The target is a cold-shock protein from Alphaproteobacteria.

Target sequence: MALGTVKWFSTTKGYGFIRPDEGARDIFVHITALRRSGLAGLVEGERVEFELTQDSEGKASATSLRLLASAPQDKGAPDPSGD

Starting antibody Fv, numbered sequentially along each chain (H: and L: mark heavy and light residues, and target residues have no prefix): VH: EVQLQQSGTVLARPGASVKMSCEASGYTFTGYFIHWVKQRPGQGLEWIGAIIPEYGLTSYIQKFKGKAKLTAVTSTTSVYMELSSLTNEDSAVYYCTLNFFGNGSIYWGQGTLVTVSA VL: EIVLTQSPVTLSVTPGDSVSLSCRASRDISDDLHWFQQTSHESPRLLIKYASTLESGIPSRFSGSGSGTDFTLSINSVETEDFGMYFCQQSAGPDYTFGGGTKLEIK

Predicted starting complex, target first:
């Protein structure tokens, strides 16, 4: 699983890109992969975890996407900023 | 070697339409965009839009919506751009580019010169 | 729309000089900035991708730097084949834009 930040996504165009934390290349996201992950869309700046799919031809795309949130510290768990 | 072959020079009258082609070859990559770029004589580069042939998905800048139409033939590596309602402002060299996902490499065609005159 | 402003408009140098070309973005575009060269009446070719990554087959005298809004293309010891136009291009949003270009010409 890889981590990244949503670069942009357009439901009208049906695709977008994620800027991965590692590497300098754009990761393609098709709207179908979003919907199969239970997501209606992505917003610029959102943090995501995803499975990087790269075929032998060099195509890099994201599947199995999950939005990341700040670790809520409602009880017993410290704010992760202290790590 | 990656090659993009574009169709030949077009001489057109105002109000007509032109359809030009871009054929990509010499590669095994499957994840790419074809982008289209306009360059008027002695001027800079202007991005028109893109098509992802695998999905038939298109994107245009607002200026070219309704002016340009991008299509692809799914059984070949050919894409087309049609320009409609031609004016003198459409006289330019039009380039197609092959933009690969993942590695970020970009390859340019040789350009198609379009000249619009009465 | 993301506006890219290139400077200078024209740069006159002698072969062997080292030069820097500037591209400034109207907003933060991270490293989504690419540099192209267009010599004579040829098609542009990619030099630098993602601000600082040299494209395969491009001489190492070319380098790129910057992030956010300010980007630089450097040519260390200009050669005669380097004269021509240089364009920056951003891919940060769904609508790509180019800078106006810098003409590198022989003094």
């Amino acid at each position: 699983m890889a981590l990244g930040t949503v670069k942009w996504f357009s439901t009208t165009k049906g695709y977008g890109f994620i800027r991965p934390d590692e590497g300098a290349r754009d990761i393609f996201v098709h709207i179908t992969a979003l919907r199969r992950s239970g997501l209606a869309g992505l917003v610029e700046g959102e943090r995501v975890e995803f499975e990087l799919t790269q075929d032998s031809e060099g195509k890099a795309s994201a599947t199995s996407l999950r939005l990341l949130a700040s670790a809520p510290q409602d009880k017993g768990a410290p704010d992760p900023s202290g790590d | 070697e990656v090659q993009l072959q574009q169709s030949g020079t077009v001489l057109a009258r105002p109000g007509a339409s032109v359809k030009m082609s871009c054929e990509a070859s010499g590669y095994t990559f499957t994840g790419y965009f074809i982008h289209w770029v306009k360059q008027r004589p002695g001027q800079g580069l202007e991005w028109i839009g893109a098509i992802i042939p695998e999905y038939g998905l298109t994107s245009y800048i607002q200026k070219f919506k309704g002016k340009a139409k991008l299509t692809a033939v799914t059984s070949t590596t050919s894409v087309y751009m049609e320009l409609s309602s031609l004016t003198n402002e459409d006289s330019a060299v039009y380039y197609c580019t092959l933009n690969f996902f993942g590695n970020g490499s970009i390859y340019w065609g040789q350009g198609t010169l379009v000249t619009v005159s009465a | 729309e993301i506006v890219l402003t290139q400077s200078p408009v024209t740069l006159s140098v002698t072969p062997g000089d080292s030069v820097s070309l500037s591209c400034r973005a109207s907003r933060d575009i991270s490293d989504d900035l690419h540099w192209f060269q267009q010599t004579s009446h040829e098609s542009p070719r990619l030099l630098i991708k993602y601000a600082s990554t040299l494209e395969s087959g491009i001489p190492s005298r070319f380098s790129g730097s910057g992030s956010g809004t300010d980007f630089t293309l450097s040519i260390n010891s200009v050669e005669t084949e380097d004269f021509g136009m240089y364009f920056c291009q951003q891919s940060a949003g769904p609508d790509y834009t180019f800078g106006g270009g810098t003409k590198l010409e022989i003094k």

All structures and outcomes here are computed predictions, and none has been measured in an assay.

L:A92R is predicted to improve binding. In CDR-L3, L:Ala92 only grazes Lys7 and Trp8, whereas arginine packs against Lys7 and forms a salt bridge with Glu44. That reach to an acidic partner probably outweighs having the positive Arg19 nearby. Elsewhere, H:Leu57 picks up Phe28 and H:Phe101 picks up Phe17, while H:Ser59 loses its hydrogen bond to Lys13. This variant becomes the baseline.

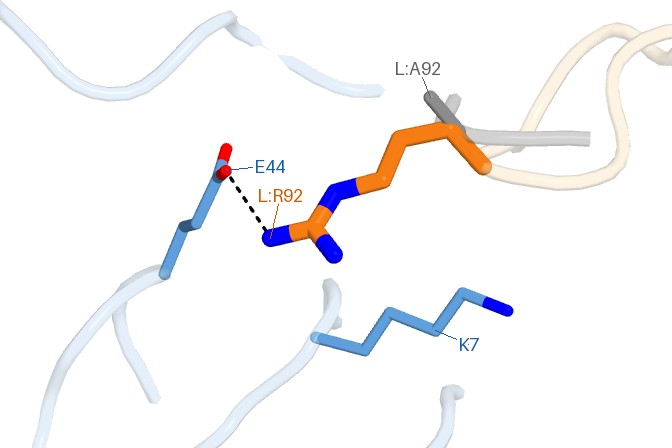
L:A92R beside Lys7 and Glu44, with the old binder laid onto the new pose, the old side chain gray, the new one orange and target residues blue. The close-ups each come from a single predicted structure, whose polar contacts are dashed; only those that persist from model to model count as bonds in the text.

H:E54Y is a much poorer predicted binder. H:Glu54 in CDR-H2 forms a salt bridge with Lys59, although it also sits near the like-charged Asp55. Tyrosine removes the charge and adds bulk, and the model finds no reliable placement for the complex. Losing the salt bridge is a plausible cause, but there are no new contacts to check that against. The glutamate stays.

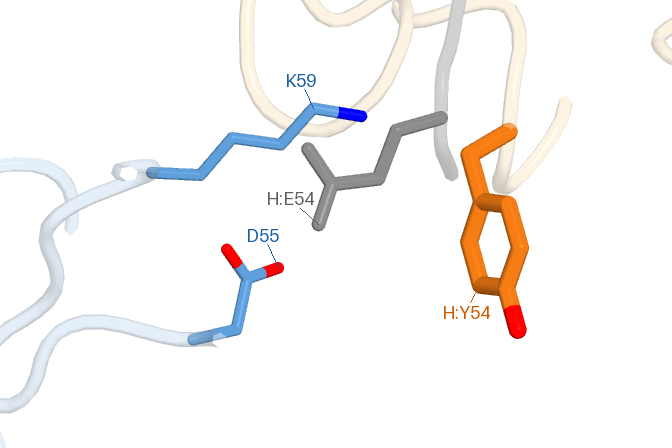
H:E54Y near Asp55 and Lys59, with the variant laid onto the earlier design's pose.

H:F33M + L:Y50W leaves predicted binding about the same. H:Phe33 in CDR-H1 rests on Tyr15 and Phe17, and methionine keeps only Phe17. In CDR-L2, tryptophan fails to hold the contact that L:Tyr50 makes with Arg25, and L:Asp31 also loses its salt bridge with Arg19. The thinner contacts don't explain the even result, and neither change is adopted.

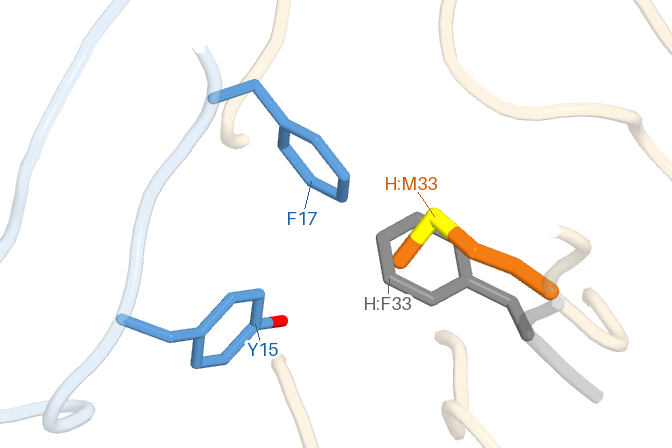
H:F33M beside Tyr15 and Phe17.

With H:F101L + L:S91R, the design comes out behind in the prediction. Leucine in CDR-H3 still packs on Phe17 and Phe28, and L:Arg91 in CDR-L3 keeps the backbone hydrogen bond to Lys7. However, H:Leu57 slips off Phe28 and L:Asp32 ends up near the like-charged Asp26. Leucine may cover the rings less well than phenylalanine, or arginine may be unwelcome beside Lys7. The pair can't be separated, and both are dropped.

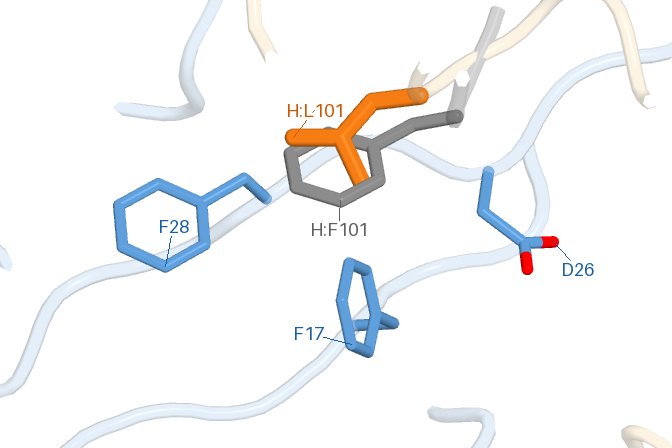
H:F101L with Phe17, Asp26 and Phe28.

L:D31Y makes no real difference to predicted binding. The CDR-L1 aspartate forms salt bridges with Arg19 and Arg25, while tyrosine packs on both and hydrogen-bonds to Arg19. Aromatic rings pair well with arginine's flat guanidinium group, so this looks like an even trade of charge pairing for packing. The baseline keeps its aspartate.

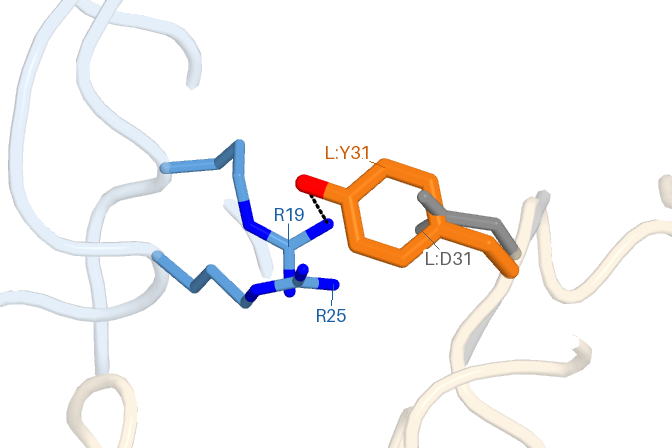
L:D31Y beside Arg19 and Arg25.

H:F101D is predicted to impair binding severely. Aspartate abandons Phe17 and Phe28 and lies against Arg25, which in turn loses its contacts with L:Asp31 and L:Tyr50. A small charged group is a poor substitute for a ring on an aromatic surface, and here it seems to disturb the light chain's hold as well. H:Phe101 remains.

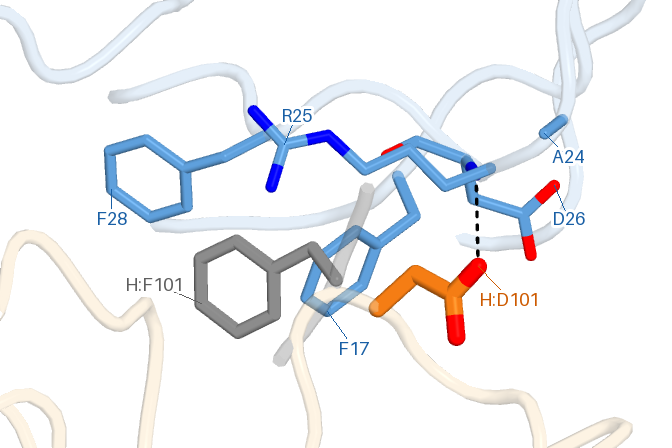
H:F101D with Phe17, Arg25, Asp26 and Phe28.

L:G93S + L:P94E is predicted to diminish binding. Serine, like the glycine before it, just brushes Trp8. Glutamate keeps the packing of L:Pro94 on Trp8 and adds a salt bridge and backbone hydrogen bond to Lys13, which also pairs with L:Asp95. Against that, L:Arg92 comes off Lys7 and H:Leu57 comes off Phe28. The glycine-proline pair may give CDR-L3 a shape worth more than the new polar contacts, and it is retained.

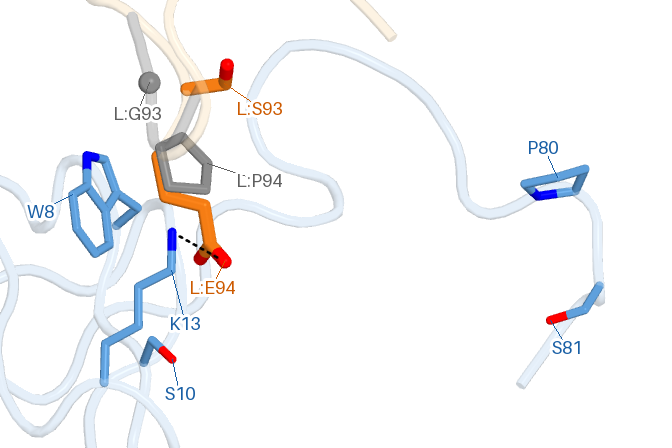
L:G93S + L:P94E near Trp8, Ser10 and Lys13.

H:F29L + H:G31W + H:N103D + L:Y50W comes out ahead in the prediction. The clearest difference is in CDR-H1, where H:Gly31 hardly reaches Lys59 but tryptophan packs on it and hydrogen-bonds to the Ala60 backbone. A broad ring suits the long aliphatic stem of a lysine. H:Leu29 stays peripheral, H:Asp103 makes slight new contact with Ala24 and Arg25, and L:Trp50 packs on Arg25 as tyrosine did.

L:Arg92 also gains a hydrogen bond to the Lys7 backbone, while L:Asp31 and L:Asp32 lose salt bridges with Arg19 and Lys7, respectively. No single change can take the credit, and all four enter the baseline.

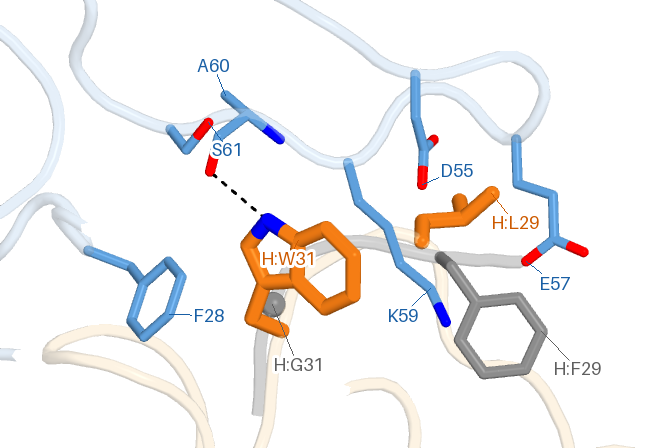
H:F29L + H:G31W near Glu57, Lys59 and Ala60.

H:L29F + H:S105L is predicted to boost binding. The restored H:Phe29 only skims Glu57 and Lys59, and position 105 in CDR-H3 has no lasting target contact as either serine or leucine. L:Arg92 even loses its hydrogen bond to the Lys7 backbone. The contacts don't account for the gain, though better support for the loops is one possibility. Both changes are carried forward.

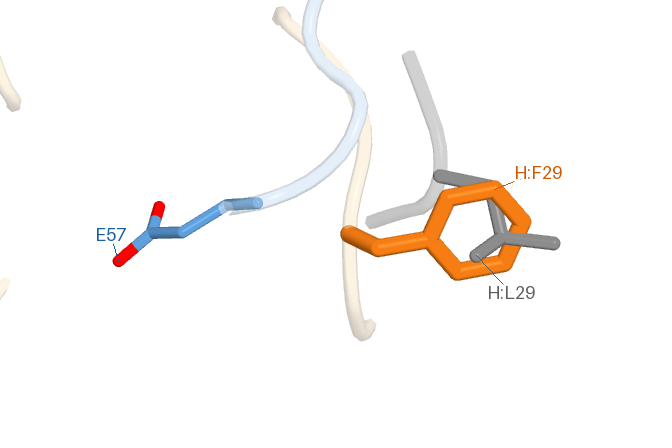
H:L29F near Glu57.

H:F29Y + H:F33D + H:Y55I + H:F101N falls far behind in the prediction. H:Asp33 gives up the packing on Tyr15 and Phe17, and H:Ile55 in CDR-H2 leaves Phe28 and His30. H:Asn101 lies against Phe28 and Lys59 but no longer Phe17, while H:Tyr29 remains marginal. The antibody settles into a different pose, probably because so many of the rings facing the target's aromatic patch are removed together. The baseline stands.

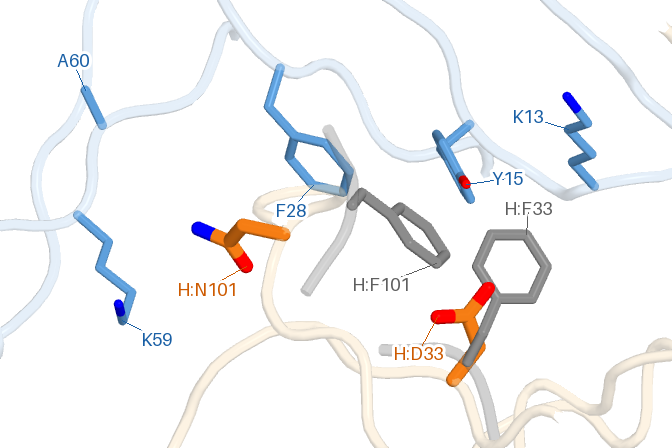
H:F33D + H:F101N with Tyr15, Phe28 and Lys59, the old binder laid onto the new pose.

H:S59A + L:W50T + L:G93L + L:P94F is predicted to impair binding greatly. In the baseline, H:Ser59 in CDR-H2 lies against Lys13, L:Trp50 covers Arg25, L:Gly93 grazes Trp8, and L:Pro94 packs on Trp8 and Lys13. The variant has no dependable pose, so the cause is uncertain. Shrinking the ring over Arg25 and crowding CDR-L3 are both reasonable suspects. None of these changes is kept.

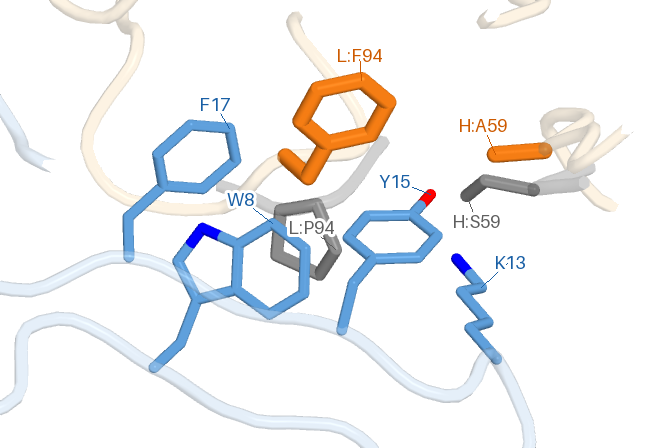
H:S59A + L:P94F near Trp8, Lys13, Tyr15 and Phe17.

L:S91T gives a poorer predicted binder. Threonine makes the same backbone hydrogen bond to Lys7 as serine, so the contacts offer no explanation. Its extra methyl group may fit badly within the loop. A preference for a small residue would also be consistent with the earlier L:Arg91 variant, and serine stays.

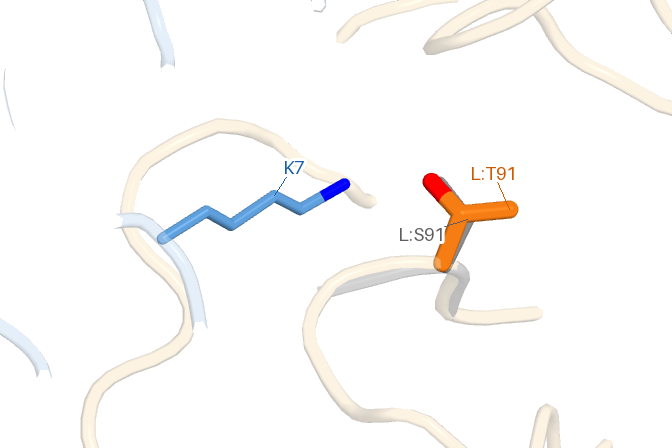
L:S91T beside Lys7.

L:D31E is predicted to diminish binding. Aspartate pairs with Arg25, but the longer glutamate finds no stable partner. Its neighbor L:Asp32 trades Arg25 for Lys7 and approaches Asp26, and H:Leu57 loses Phe28. Since tyrosine was tolerated here in an earlier baseline, staying in contact with the arginine seems to matter more than simply carrying a negative charge. L:Asp31 is retained.

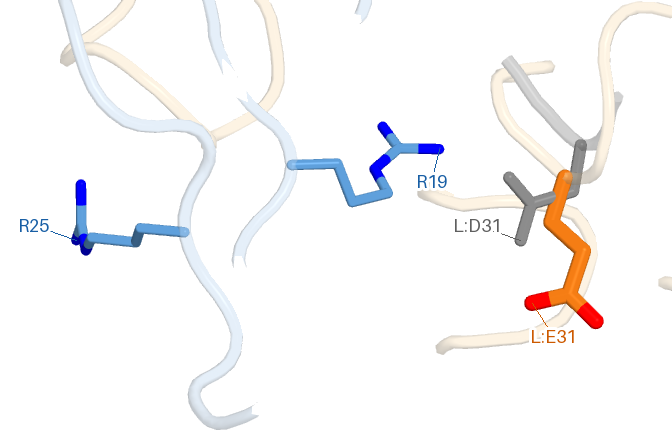
L:D31E near Arg19 and Arg25.

H:S59N + H:F101S comes out behind in the prediction. Asparagine preserves the contact with Lys13, but H:Ser101 leaves Phe17 and Phe28 and only brushes Arg25 and Asp26. H:Phe33 picks up Phe28, while H:Ile52 loses Tyr15 and H:Trp31 loses its hydrogen bond to Ala60. Given the aspartate result at 101, the missing ring is the likelier cause, though this pair doesn't isolate it. Both changes are set aside.

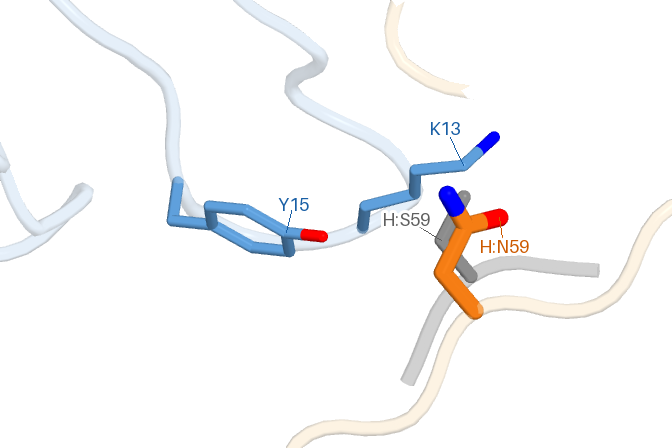
H:S59N beside Lys13 and Tyr15.

L:W50Y is a far poorer predicted binder. Tyrosine still packs on Arg25, but the heavy chain's contacts rearrange. H:Phe33 shifts from Phe17 to Phe28, H:Ile52 leaves Tyr15, and H:Trp31 loses the Ala60 hydrogen bond, despite new packing on Asp55 and between H:Tyr32 and Lys59. The larger ring may help set the angle of the whole Fv. Tryptophan brought no gain when paired with H:F33M earlier, so its value probably depends on the surrounding residues. It stays in the baseline.

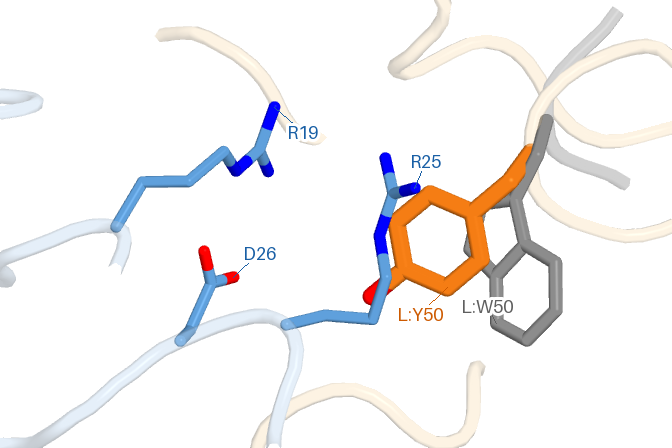
L:W50Y with Arg19, Arg25 and Asp26.

H:W31D + H:F33M + H:I52F + L:W50Y is predicted to diminish binding sharply. H:Asp31 still contacts Lys59, but it loses the Ala60 hydrogen bond and puts a negative charge near Asp55 and Glu57. H:Met33 keeps only Tyr15, H:Phe52 in CDR-H2 keeps only Phe28, and both L:Tyr50 and L:Asp31 let go of Arg25. New hydrogen bonds from H:Thr28 to Glu57 and from H:Tyr32 to Lys59 evidently don't compensate. L:W50Y is very costly on its own, so the other changes can't be judged individually, and the baseline is unchanged.

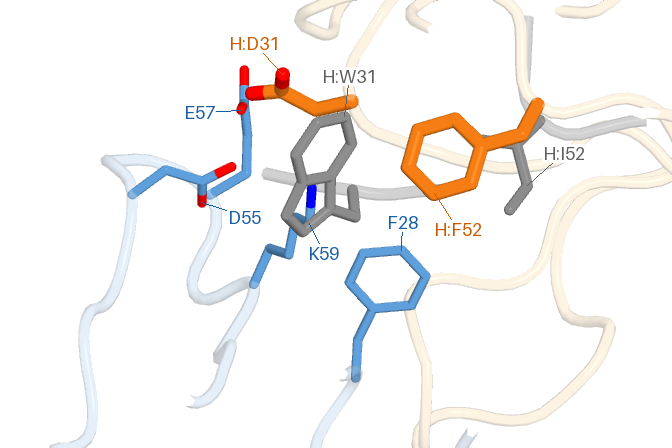
H:W31D + H:I52F with Phe28, Asp55, Glu57 and Lys59, the old binder laid onto the new pose.

The best design overall carries H:G31W + H:N103D + H:S105L + L:Y50W + L:A92R. It is a far better predicted binder than the starting antibody, and its interface is modelled with confidence.

Final sequence: VH: EVQLQQSGTVLARPGASVKMSCEASGYTFTWYFIHWVKQRPGQGLEWIGAIIPEYGLTSYIQKFKGKAKLTAVTSTTSVYMELSSLTNEDSAVYYCTLNFFGDGLIYWGQGTLVTVSA VL: EIVLTQSPVTLSVTPGDSVSLSCRASRDISDDLHWFQQTSHESPRLLIKWASTLESGIPSRFSGSGSGTDFTLSINSVETEDFGMYFCQQSRGPDYTFGGGTKLEIK

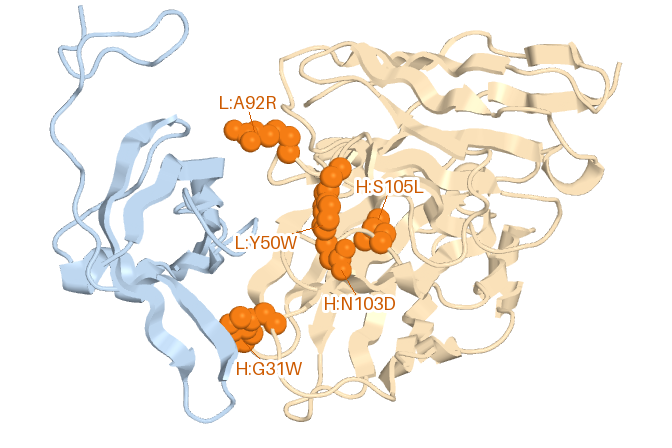
The final complex, with the target pale blue, the binder pale orange and the side chains that differ from the start shown as orange spheres.

The predictions favor a binder that covers the target's exposed Tyr15, Phe17 and Phe28 with aromatic and hydrophobic side chains. H:Phe33, H:Ile52, H:Tyr55, H:Leu57 and H:Phe101 do that job, and every variant that replaces H:Phe101 fares worse. At one edge, Lys59 is well served by the charge of H:Glu54 and the ring of H:Trp31. On the light-chain side, the predictions favor tryptophan at L:50 over Arg25, aspartates at L:31 and L:32 toward Arg25 and Arg19 (with tyrosine tolerated at L:31), and arginine at L:92 to reach Glu44. They also favor keeping L:Ser91, L:Gly93 and L:Pro94 along Lys7, Trp8 and Lys13.

The things to avoid are small polar or charged residues over the aromatic patch, tyrosine in place of H:Glu54, and extra bulk at L:91 or, less certainly, L:93 and L:94. Even conservative swaps need checking, since serine to threonine, aspartate to glutamate and tryptophan to tyrosine each lower predicted binding here.